Q: How can an antibody grip a surface where acidic side chains, an arginine and exposed hydrophobic groups lie close together? The target is a fervidolysin-like N-terminal prodomain domain-containing protein from Haladaptatus.

The target sequence is: MANHGKGDSGRDTVEVNVGYDGTDGKNAAMDAAVEVVREFESLDVVTIRISREDWAELDDHPEIRYVEENGKTGA

The starting antibody Fv is: VH: QVQLVQSGAEVKKPGASVKVSCKASGYNFEESEMNWVRQAPGQGLEWMGWIIVLVELINYAQKVQGRVTMTADTSTSTAYMDLRSLRSDDTAVYYCARMISGSNSEGMDVWGQGTTVTVSS VL: DIVMTQTPLSLSVTPGQPASISCKSSQSLYISDNNYNLYWYLQKPGQPPQLLIYKNSNRFSGVPDRFSGSGSGTDFTLKISRVEAEDVGIYYCMQDFKHPYTFGQGTKVEIK

Predicted structure:
């Protein structure tokens, strides 16, 4: 399998914390997830892996309050 | 029953740093936003950011990013806001405020008493 | 950043008369089920802010029923049906729809 290069689709997924509102926000976060890492339901936060392409669309969703890369190292 | 108690007033010179504490009681400290909000004399309220201890998540307002650090000590249920490279326009009352995150939020429902920080030469 | 614009900035009210404060957001604060990420706070003289209204129209515990919030989209209103002396202070709207959280510039309410 060829290396997709740095930052391509094989390395374009990132672990993010998603703060959501309501059922539509939760569903949007879950639908965007390549992988669900953990849920903090009492906080309306889910940690997911997401493609960088899908990140911007998720962040624009009106029931998504924020999408923040997990940890202190930014993109 | 839920209470936030802040450290006392501070007088600082430009270029110094200040660290304000906020001791929480009566709720699950780790599972809520601890917000920091400041108010310059005669001015409105300005959100500075929040920390959620449980998920190790911090969000800073862009205007103070790079100069502020928000931390917490779970053993004492105390949040801290450290503002560096102080300028005269950082003179304000600094508040901590608890907020439940997400759709169940009722807003900033508990506030500390405020900490006056004066920055003057 | 979502800009929150309050009008009026100052209001002088005869005791027992109604008061109305407008808050306009630079973008819609609507979330599902007719909920809005809009809050009202009162800061009485010498005190920290205190929560009055959450999610546009819900009174916080212990807030008198003379306070009511309403509105939709970008236009929100706080009403005080009969102003009392204890209602003096500065009223702020706030949004938590998106980061950063932002407040209106405040409306000072005084008694004539």
């Amino acid at each position: 399998m060829a290396n997709h290069g740095k930052g391509d689709s094989g390395r374009d997924t990132v672990e993010v914390n998603v703060g959501y509102d309501g059922t539509d926000g939760k569903n949007a976060a879950m639908d965007a997830a390549v992988e669900v890492v953990r849920e903090f339901e009492s906080l309306d936060v889910v940690t997911i892996r997401i493609s960088r392409e899908d990140w911007a669309e998720l962040d624009d969703h009106p029931e998504i309050r924020y999408v923040e890369e997990n940890g202190k190292t930014g993109a | 029953q839920v209470q936030l108690v802040q450290s006392g007033a501070e007088v600082k010179k430009p270029g110094a740093s200040v660290k304000v504490s906020c001791k929480a009681s009566g709720y699950n400290f780790e599972e809520s936003e601890m917000n920091w909000v400041r108010q310059a004399p005669g001015q409105g309220l300005e959100w500075m950011g929040w920390i959620i201890v449980l998920v190790e998540l911090i969000n800073y307002a862009q205007k103070v990013q790079g100069r502020v650090t928000m931390t917490a000590d779970t053993s004492t249920s105390t949040a801290y806001m450290d503002l560096r490279s102080l300028r005269s326009d950082d003179t304000a009352v600094y508040y901590c405020a608890r907020m439940i995150s997400g759709s169940n939020s009722e807003g900033m429902d508990v506030w500390g008493q405020g900490t006056t920080v004066t920055v003057s030469s | 950043d979502i800009v929150m614009t309050q009008t009026p900035l100052s209001l002088s009210v005869t005791p027992g008369q109604p008061a109305s404060i407008s808050c306009k957001s630079s973008q819609s604060l609507y979330i599902s089920d007719n909920n809005y990420n809009l809050y009202w706070y009162l800061q009485k003289p010498g005190q920290p802010p205190q929560l009055l209204i959450y999610k546009n129209s819900n009174r916080f515990s212990g807030v008198p029923d003379r306070f009511s919030g309403s509105g939709s989209g970008t236009d929100f209103t706080l009403k005080i049906s009969r102003v009392e002396a204890e209602d003096v202070g500065i009223y702020y709207c706030m949004q938590d729809f998106k980061h950063p959280y932002t407040f209106g510039q405040g409306t000072k309410v005084e008694i004539k």

A: It has to cover the nonpolar groups while giving partners to any charges it takes out of water. All the structures and binding outcomes here come from computation, and none from measurement. Numbering runs sequentially along each chain, without an antibody scheme. Each mutant is compared with the template, meaning the best design so far.

Q: Heavy-chain V55, in CDR-H2, rests against target F40. What does V55->I do?

A: Predicted binding is about the same, so valine stays. Isoleucine keeps target F40 and reaches L43 and V45, but the extra hydrophobic contact seems to add little.

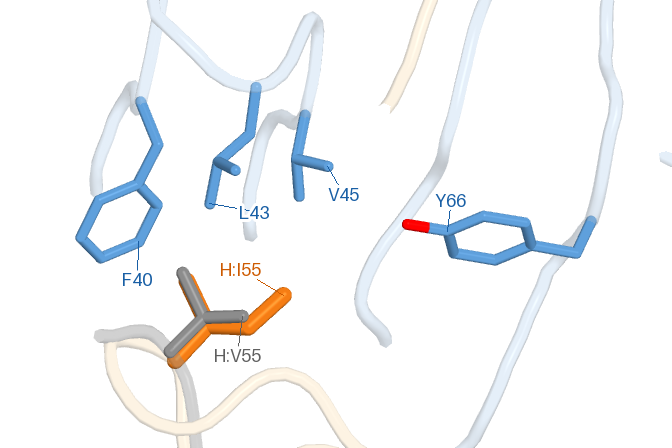
Heavy-chain V55->I near target F40, L43 and V45, with the old side chain gray, the new one orange and target residues blue. In every panel, a dashed line is a polar contact in that particular model; only those that persist from model to model count as bonds in the text.

Q: Light-chain S32, in CDR-L1, hydrogen-bonds to target E63. What about S32->R?

A: There is little change in predicted binding, and the template stands. Arginine forms a salt bridge with target D21, while light-chain N37 loses its hydrogen bond to that aspartate. The gain and loss may cancel.

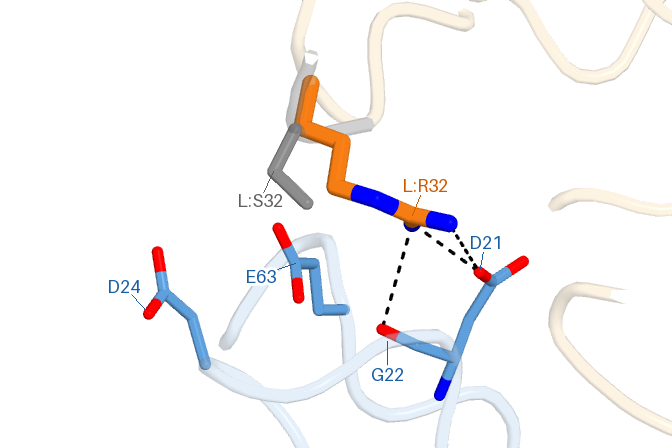
Light-chain S32->R with target D21 and E63.

Q: Next door, light-chain I31 lies against target D21. How does I31->H fare?

A: Predicted binding holds level, so isoleucine remains. Histidine hydrogen-bonds to target D21 and touches E63, though the bond may only repay the cost of displacing water.

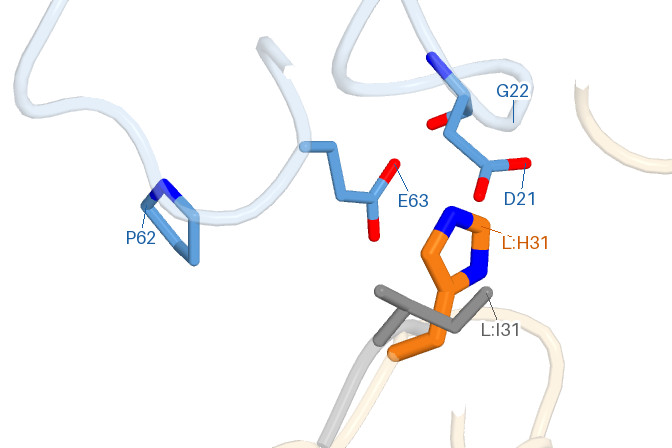
Light-chain I31->H beside target D21 and E63.

Q: Heavy-chain L54, in CDR-H2, touches target F40. Does L54->I matter?

A: Predicted binding hardly moves, and leucine is kept. Isoleucine has no steady target contact, and heavy-chain E33 loses its salt bridge to target R65. The contacts do not explain why this costs so little.

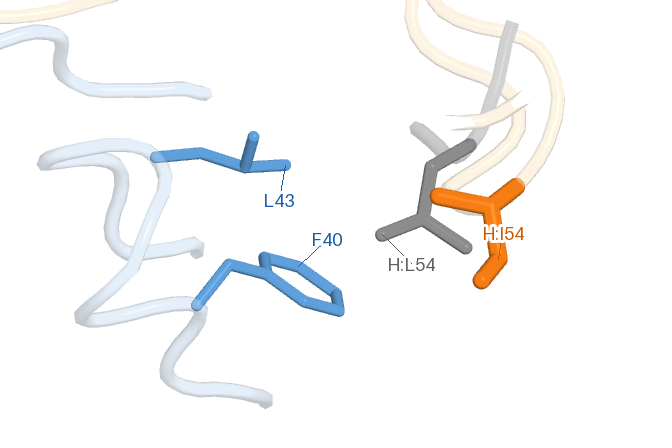
Heavy-chain L54->I with target F40 and L43.

Q: Light-chain N37, in CDR-L1, hydrogen-bonds to target D21. What happens with N37->R?

A: Predicted binding is stronger, and this mutant becomes the template. Arginine makes a salt bridge with target D21 and lies against target R65 despite their like charges. Pairing with the acid probably outweighs that repulsion. Elsewhere, heavy-chain L54 and S101 gain contact with target L43, while light-chain K98 loses its bond to the backbone of target H61.

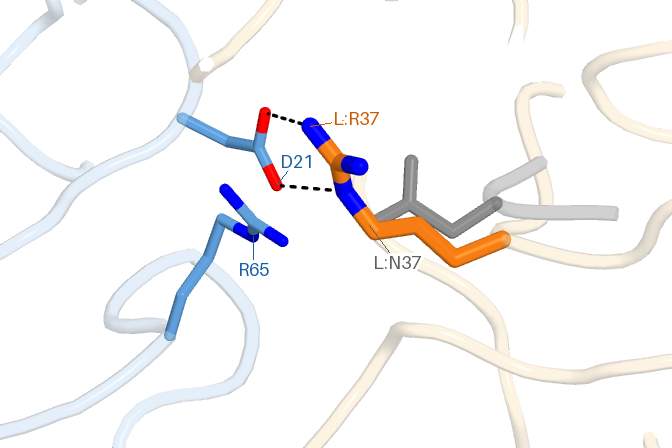
Light-chain N37->R near target D21 and R65.

Q: Light-chain D96, in CDR-L3, holds target R65 through a salt bridge and a backbone hydrogen bond. What of D96->M?

A: This mutant has weaker predicted binding and is set aside. Methionine finds no steady target contact, and light-chain Y101 also loses its hydrogen bond to target R65. The cause could be the lost bonds, a long nonpolar chain fitting poorly among polar groups, or both.

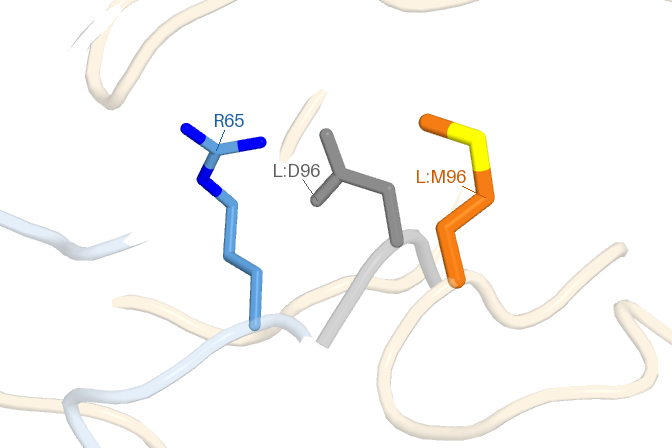
Light-chain D96->M with target R65.

Q: Heavy-chain S103, in CDR-H3, bonds to target D44 through both backbone and side chain. And S103->I?

A: Predicted binding is much as before, so serine stays. The backbone bond to target D44 survives, and heavy-chain E31 gains a hydrogen bond to target S42. The serine hydroxyl appears dispensable.

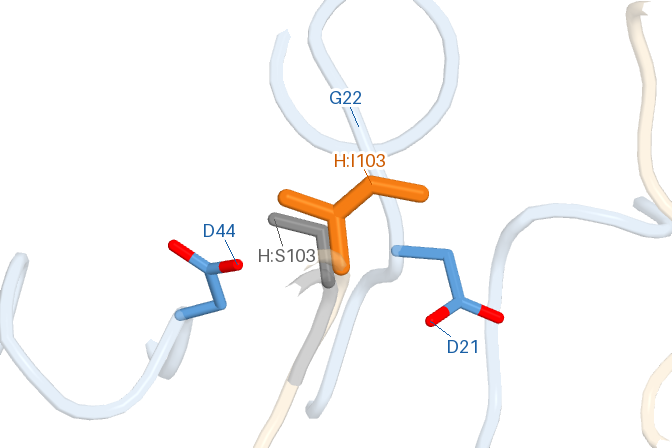
Heavy-chain S103->I beside target D21 and D44.

Q: Light-chain S32 still hydrogen-bonds to target E63. What does S32->R do on the present template?

A: It gives stronger predicted binding and is carried forward. Arginine now forms salt bridges with both target D21 and E63, and light-chain K55 also pairs with that aspartate. The same substitution is neutral alongside light-chain N37, so the arginine at that position may help arrange the loop to engage both acids.

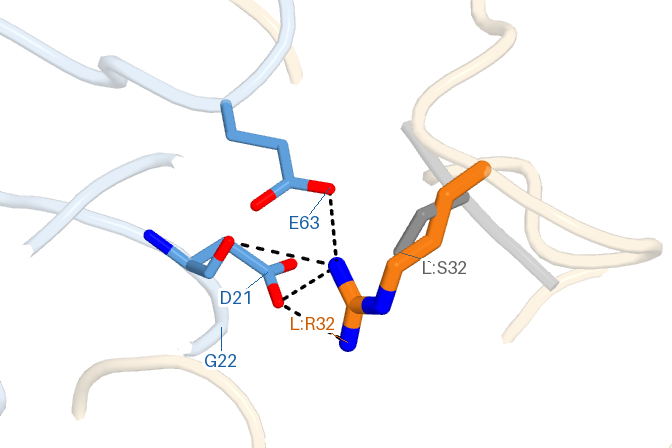
Light-chain S32->R with target D21, G22 and E63.

Q: Light-chain R37 pairs with target D21 but sits close to the positive target R65. How does R37->H compare?

A: Predicted binding is weaker, so the template keeps arginine. Histidine still touches target R65 and bonds to the backbone of P62, but has no salt bridge to D21. Asparagine lacks it too, which suggests that a long, reliably charged side chain is what counts here.

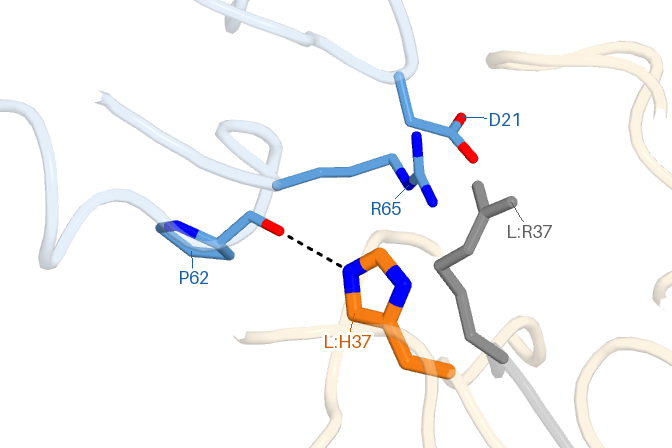
Light-chain R37->H near target D21, P62 and R65.

Q: Light-chain H99, in CDR-L3, leans on target Y66. What comes of H99->L?

A: Predicted binding comes out stronger, and leucine joins the template. It covers the same tyrosine, perhaps more favorably because it buries no polar nitrogens. Other shifts may contribute: heavy-chain V55 trades target L43 for V45, and light-chain K98 regains its bond to target H61, although light-chain K55 loses its salt bridge.

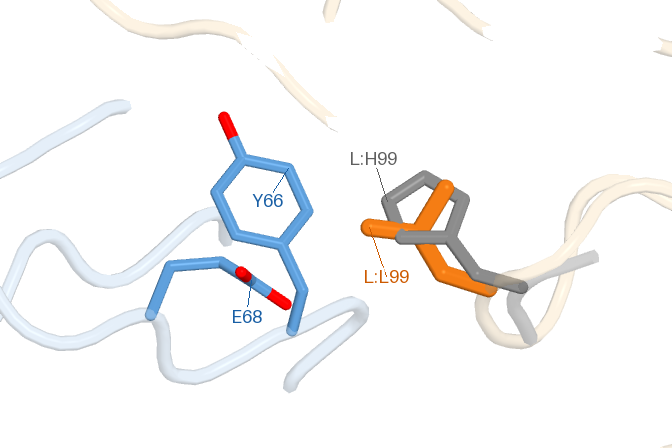
Light-chain H99->L with target Y66 and E68.

Q: Heavy-chain S103 now touches target D21 as well as bonding to D44. What about S103->G?

A: No real difference appears in predicted binding, and serine remains. Glycine keeps the backbone bond to target D44, as isoleucine does, so this position probably works through its main chain.

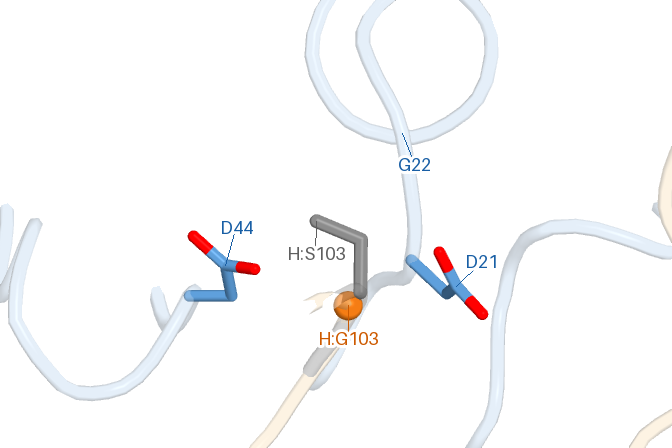
Heavy-chain S103->G near target D21 and D44.

Q: Heavy-chain V55 now contacts target N17, F40 and V45. How does V55->I fare in this setting?

A: Again predicted binding is level, leaving the template as it is. Isoleucine exchanges target N17 for L43 and keeps the others, apparently an even trade.

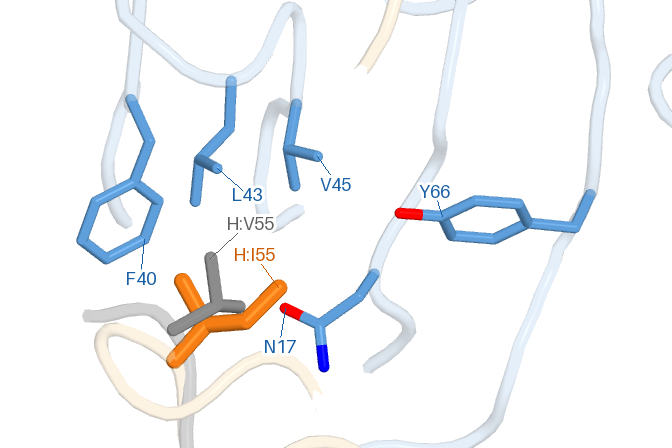
Heavy-chain V55->I among target N17, F40, L43 and V45.

Q: Light-chain I31 only grazes target D21, P62 and E63. What does I31->Y bring?

A: Weaker predicted binding, so it is dropped. Tyrosine lies against target D21, and light-chain K55 regains its salt bridge there. However, heavy-chain S103 loses contact with that aspartate, and light-chain D96 loses its backbone bond to target R65. The large ring may push its neighbors out of place.

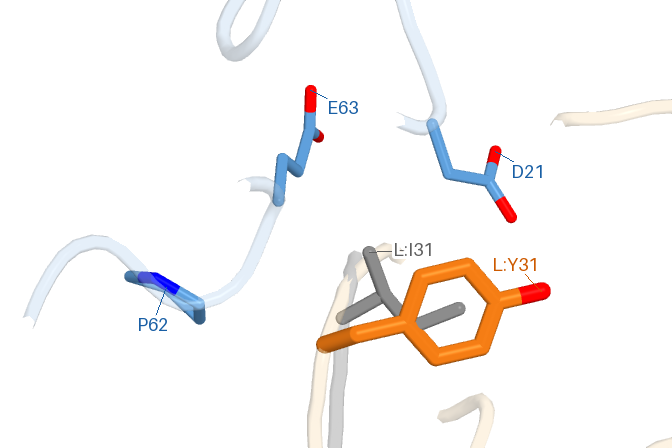
Light-chain I31->Y with target D21, P62 and E63.

Q: Light-chain K55, in CDR-L2, makes only faint contact with target D21. And K55->Y?

A: Predicted binding is essentially unchanged, and lysine stays. Tyrosine hydrogen-bonds to target D21, which may have little use for another partner with the light-chain arginines already there.

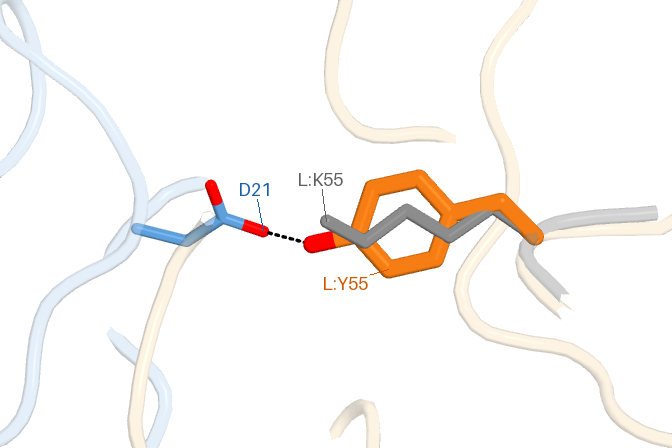
Light-chain K55->Y beside target D21.

Q: What if heavy-chain V55->G removes the side chain that meets target N17, F40 and V45?

A: The mutant roughly matches the template in predicted binding and does not replace it. Glycine just brushes target F40, while heavy-chain L57 shifts from target Y66 to V45. That neighbor may compensate, or the valine may simply contribute little.

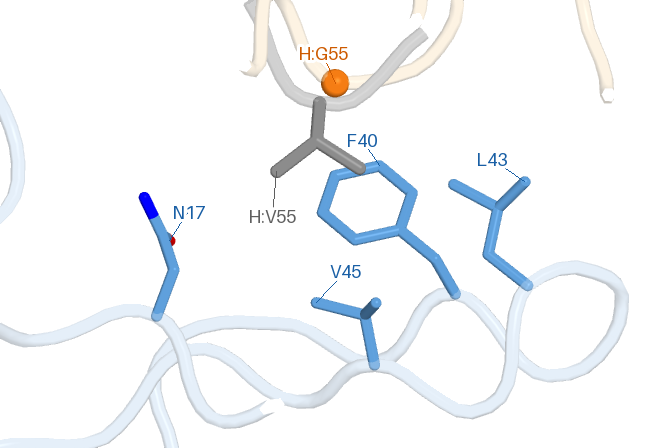
Heavy-chain V55->G with target N17, F40 and V45.

Q: Heavy-chain S101, in CDR-H3, touches target L43 and hydrogen-bonds to its backbone. What follows from S101->M?

A: Binding is predicted to be weaker, so serine is retained. Methionine still touches target L43 but loses the hydrogen bond. Heavy-chain E31, I52 and S103 also lose contacts with target S42, L43 and D21, respectively. This spot probably suits a small hydrogen-bond donor and has little room for more.

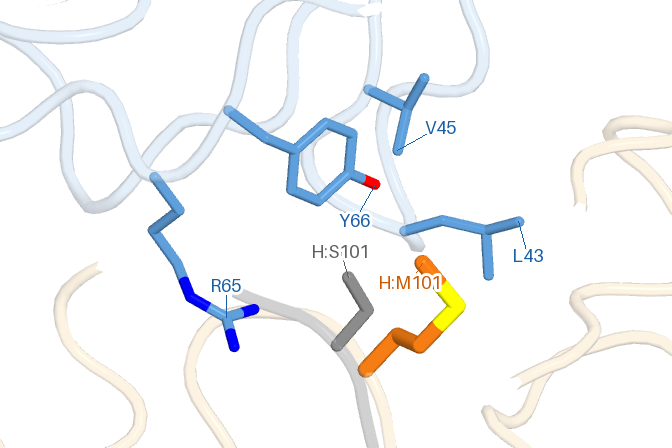
Heavy-chain S101->M near target L43, V45 and R65.

Q: Light-chain D96 still has its salt bridge and backbone bond to target R65. What does D96->A do?

A: Predicted binding stays about the same, and the template keeps aspartate. Alanine gives up the same bonds as methionine, including the one from light-chain Y101, but here heavy-chain S101 gains a hydrogen bond to target R65. Methionine's penalty may therefore reflect its bulk or the lack of that compensation, more than the missing charge alone.

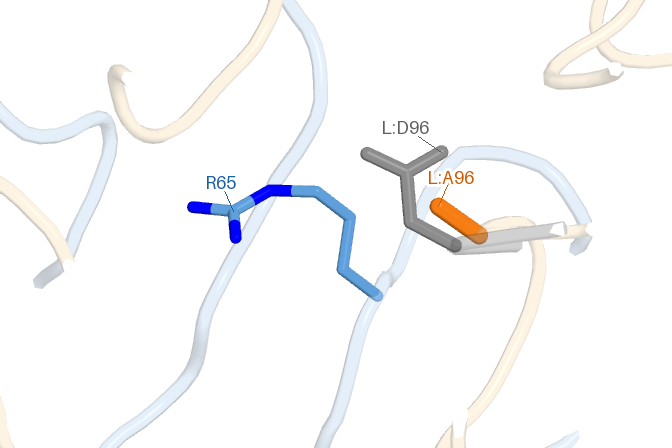
Light-chain D96->A with target R65.

Q: Heavy-chain N59, in CDR-H2, hydrogen-bonds to target E68. How about N59->S?

A: The substitution leaves predicted binding similar and is not adopted. The shorter serine scarcely reaches target E68, suggesting that water can serve this acid about as well.

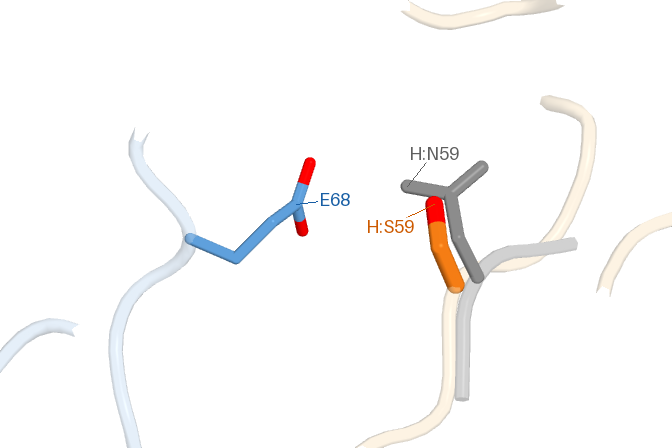
Heavy-chain N59->S beside target E68.

Q: Which design ranks highest overall?

A: The one carrying light-chain S32->R/N37->R/H99->L, with the heavy chain unchanged. Its predicted binding is far stronger than that of the starting design, and its interface is modelled with confidence.

Its sequence is: VH: QVQLVQSGAEVKKPGASVKVSCKASGYNFEESEMNWVRQAPGQGLEWMGWIIVLVELINYAQKVQGRVTMTADTSTSTAYMDLRSLRSDDTAVYYCARMISGSNSEGMDVWGQGTTVTVSS VL: DIVMTQTPLSLSVTPGQPASISCKSSQSLYIRDNNYRLYWYLQKPGQPPQLLIYKNSNRFSGVPDRFSGSGSGTDFTLKISRVEAEDVGIYYCMQDFKLPYTFGQGTKVEIK

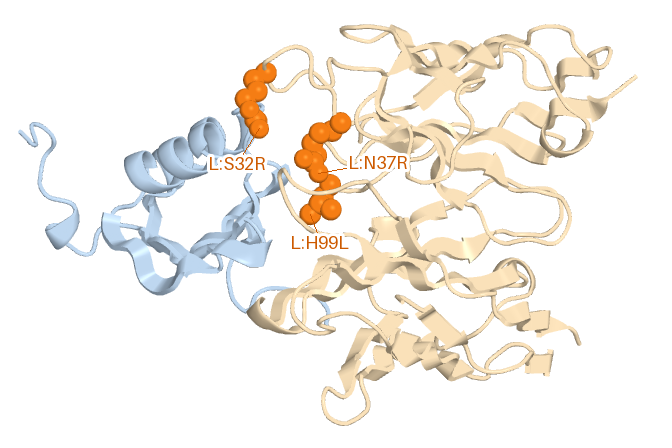
The whole final complex, with the target pale blue, the binder pale orange and the side chains of light-chain S32->R/N37->R/H99->L as orange spheres.

Q: What does this target want from a binder?

A: The predictions favor arginines at light-chain 32 and 37, facing target D21 and E63, with the former helping only once the latter is present. They also favor leucine over histidine at light-chain 99, against target Y66, and a small hydrogen-bond donor at heavy-chain 101, beside the backbone of target L43.

Around these, heavy-chain W50, I52, L54, V55 and L57 cover the hydrophobic patch of target F40, L43, V45 and Y66. Heavy-chain E33 and light-chain D96 and Y101 give target R65 polar partners, while light-chain F97 and K98 hold the stretch around target P62. Not every contact is essential in the models, since heavy-chain 54, 55, 59 and 103 tolerate the substitutions tried.

The predictions disfavor histidine in place of the light-chain 37 arginine, tyrosine at light-chain 31, and methionine at light-chain 96 or heavy-chain 101, where added bulk seems to disturb the surrounding polar contacts.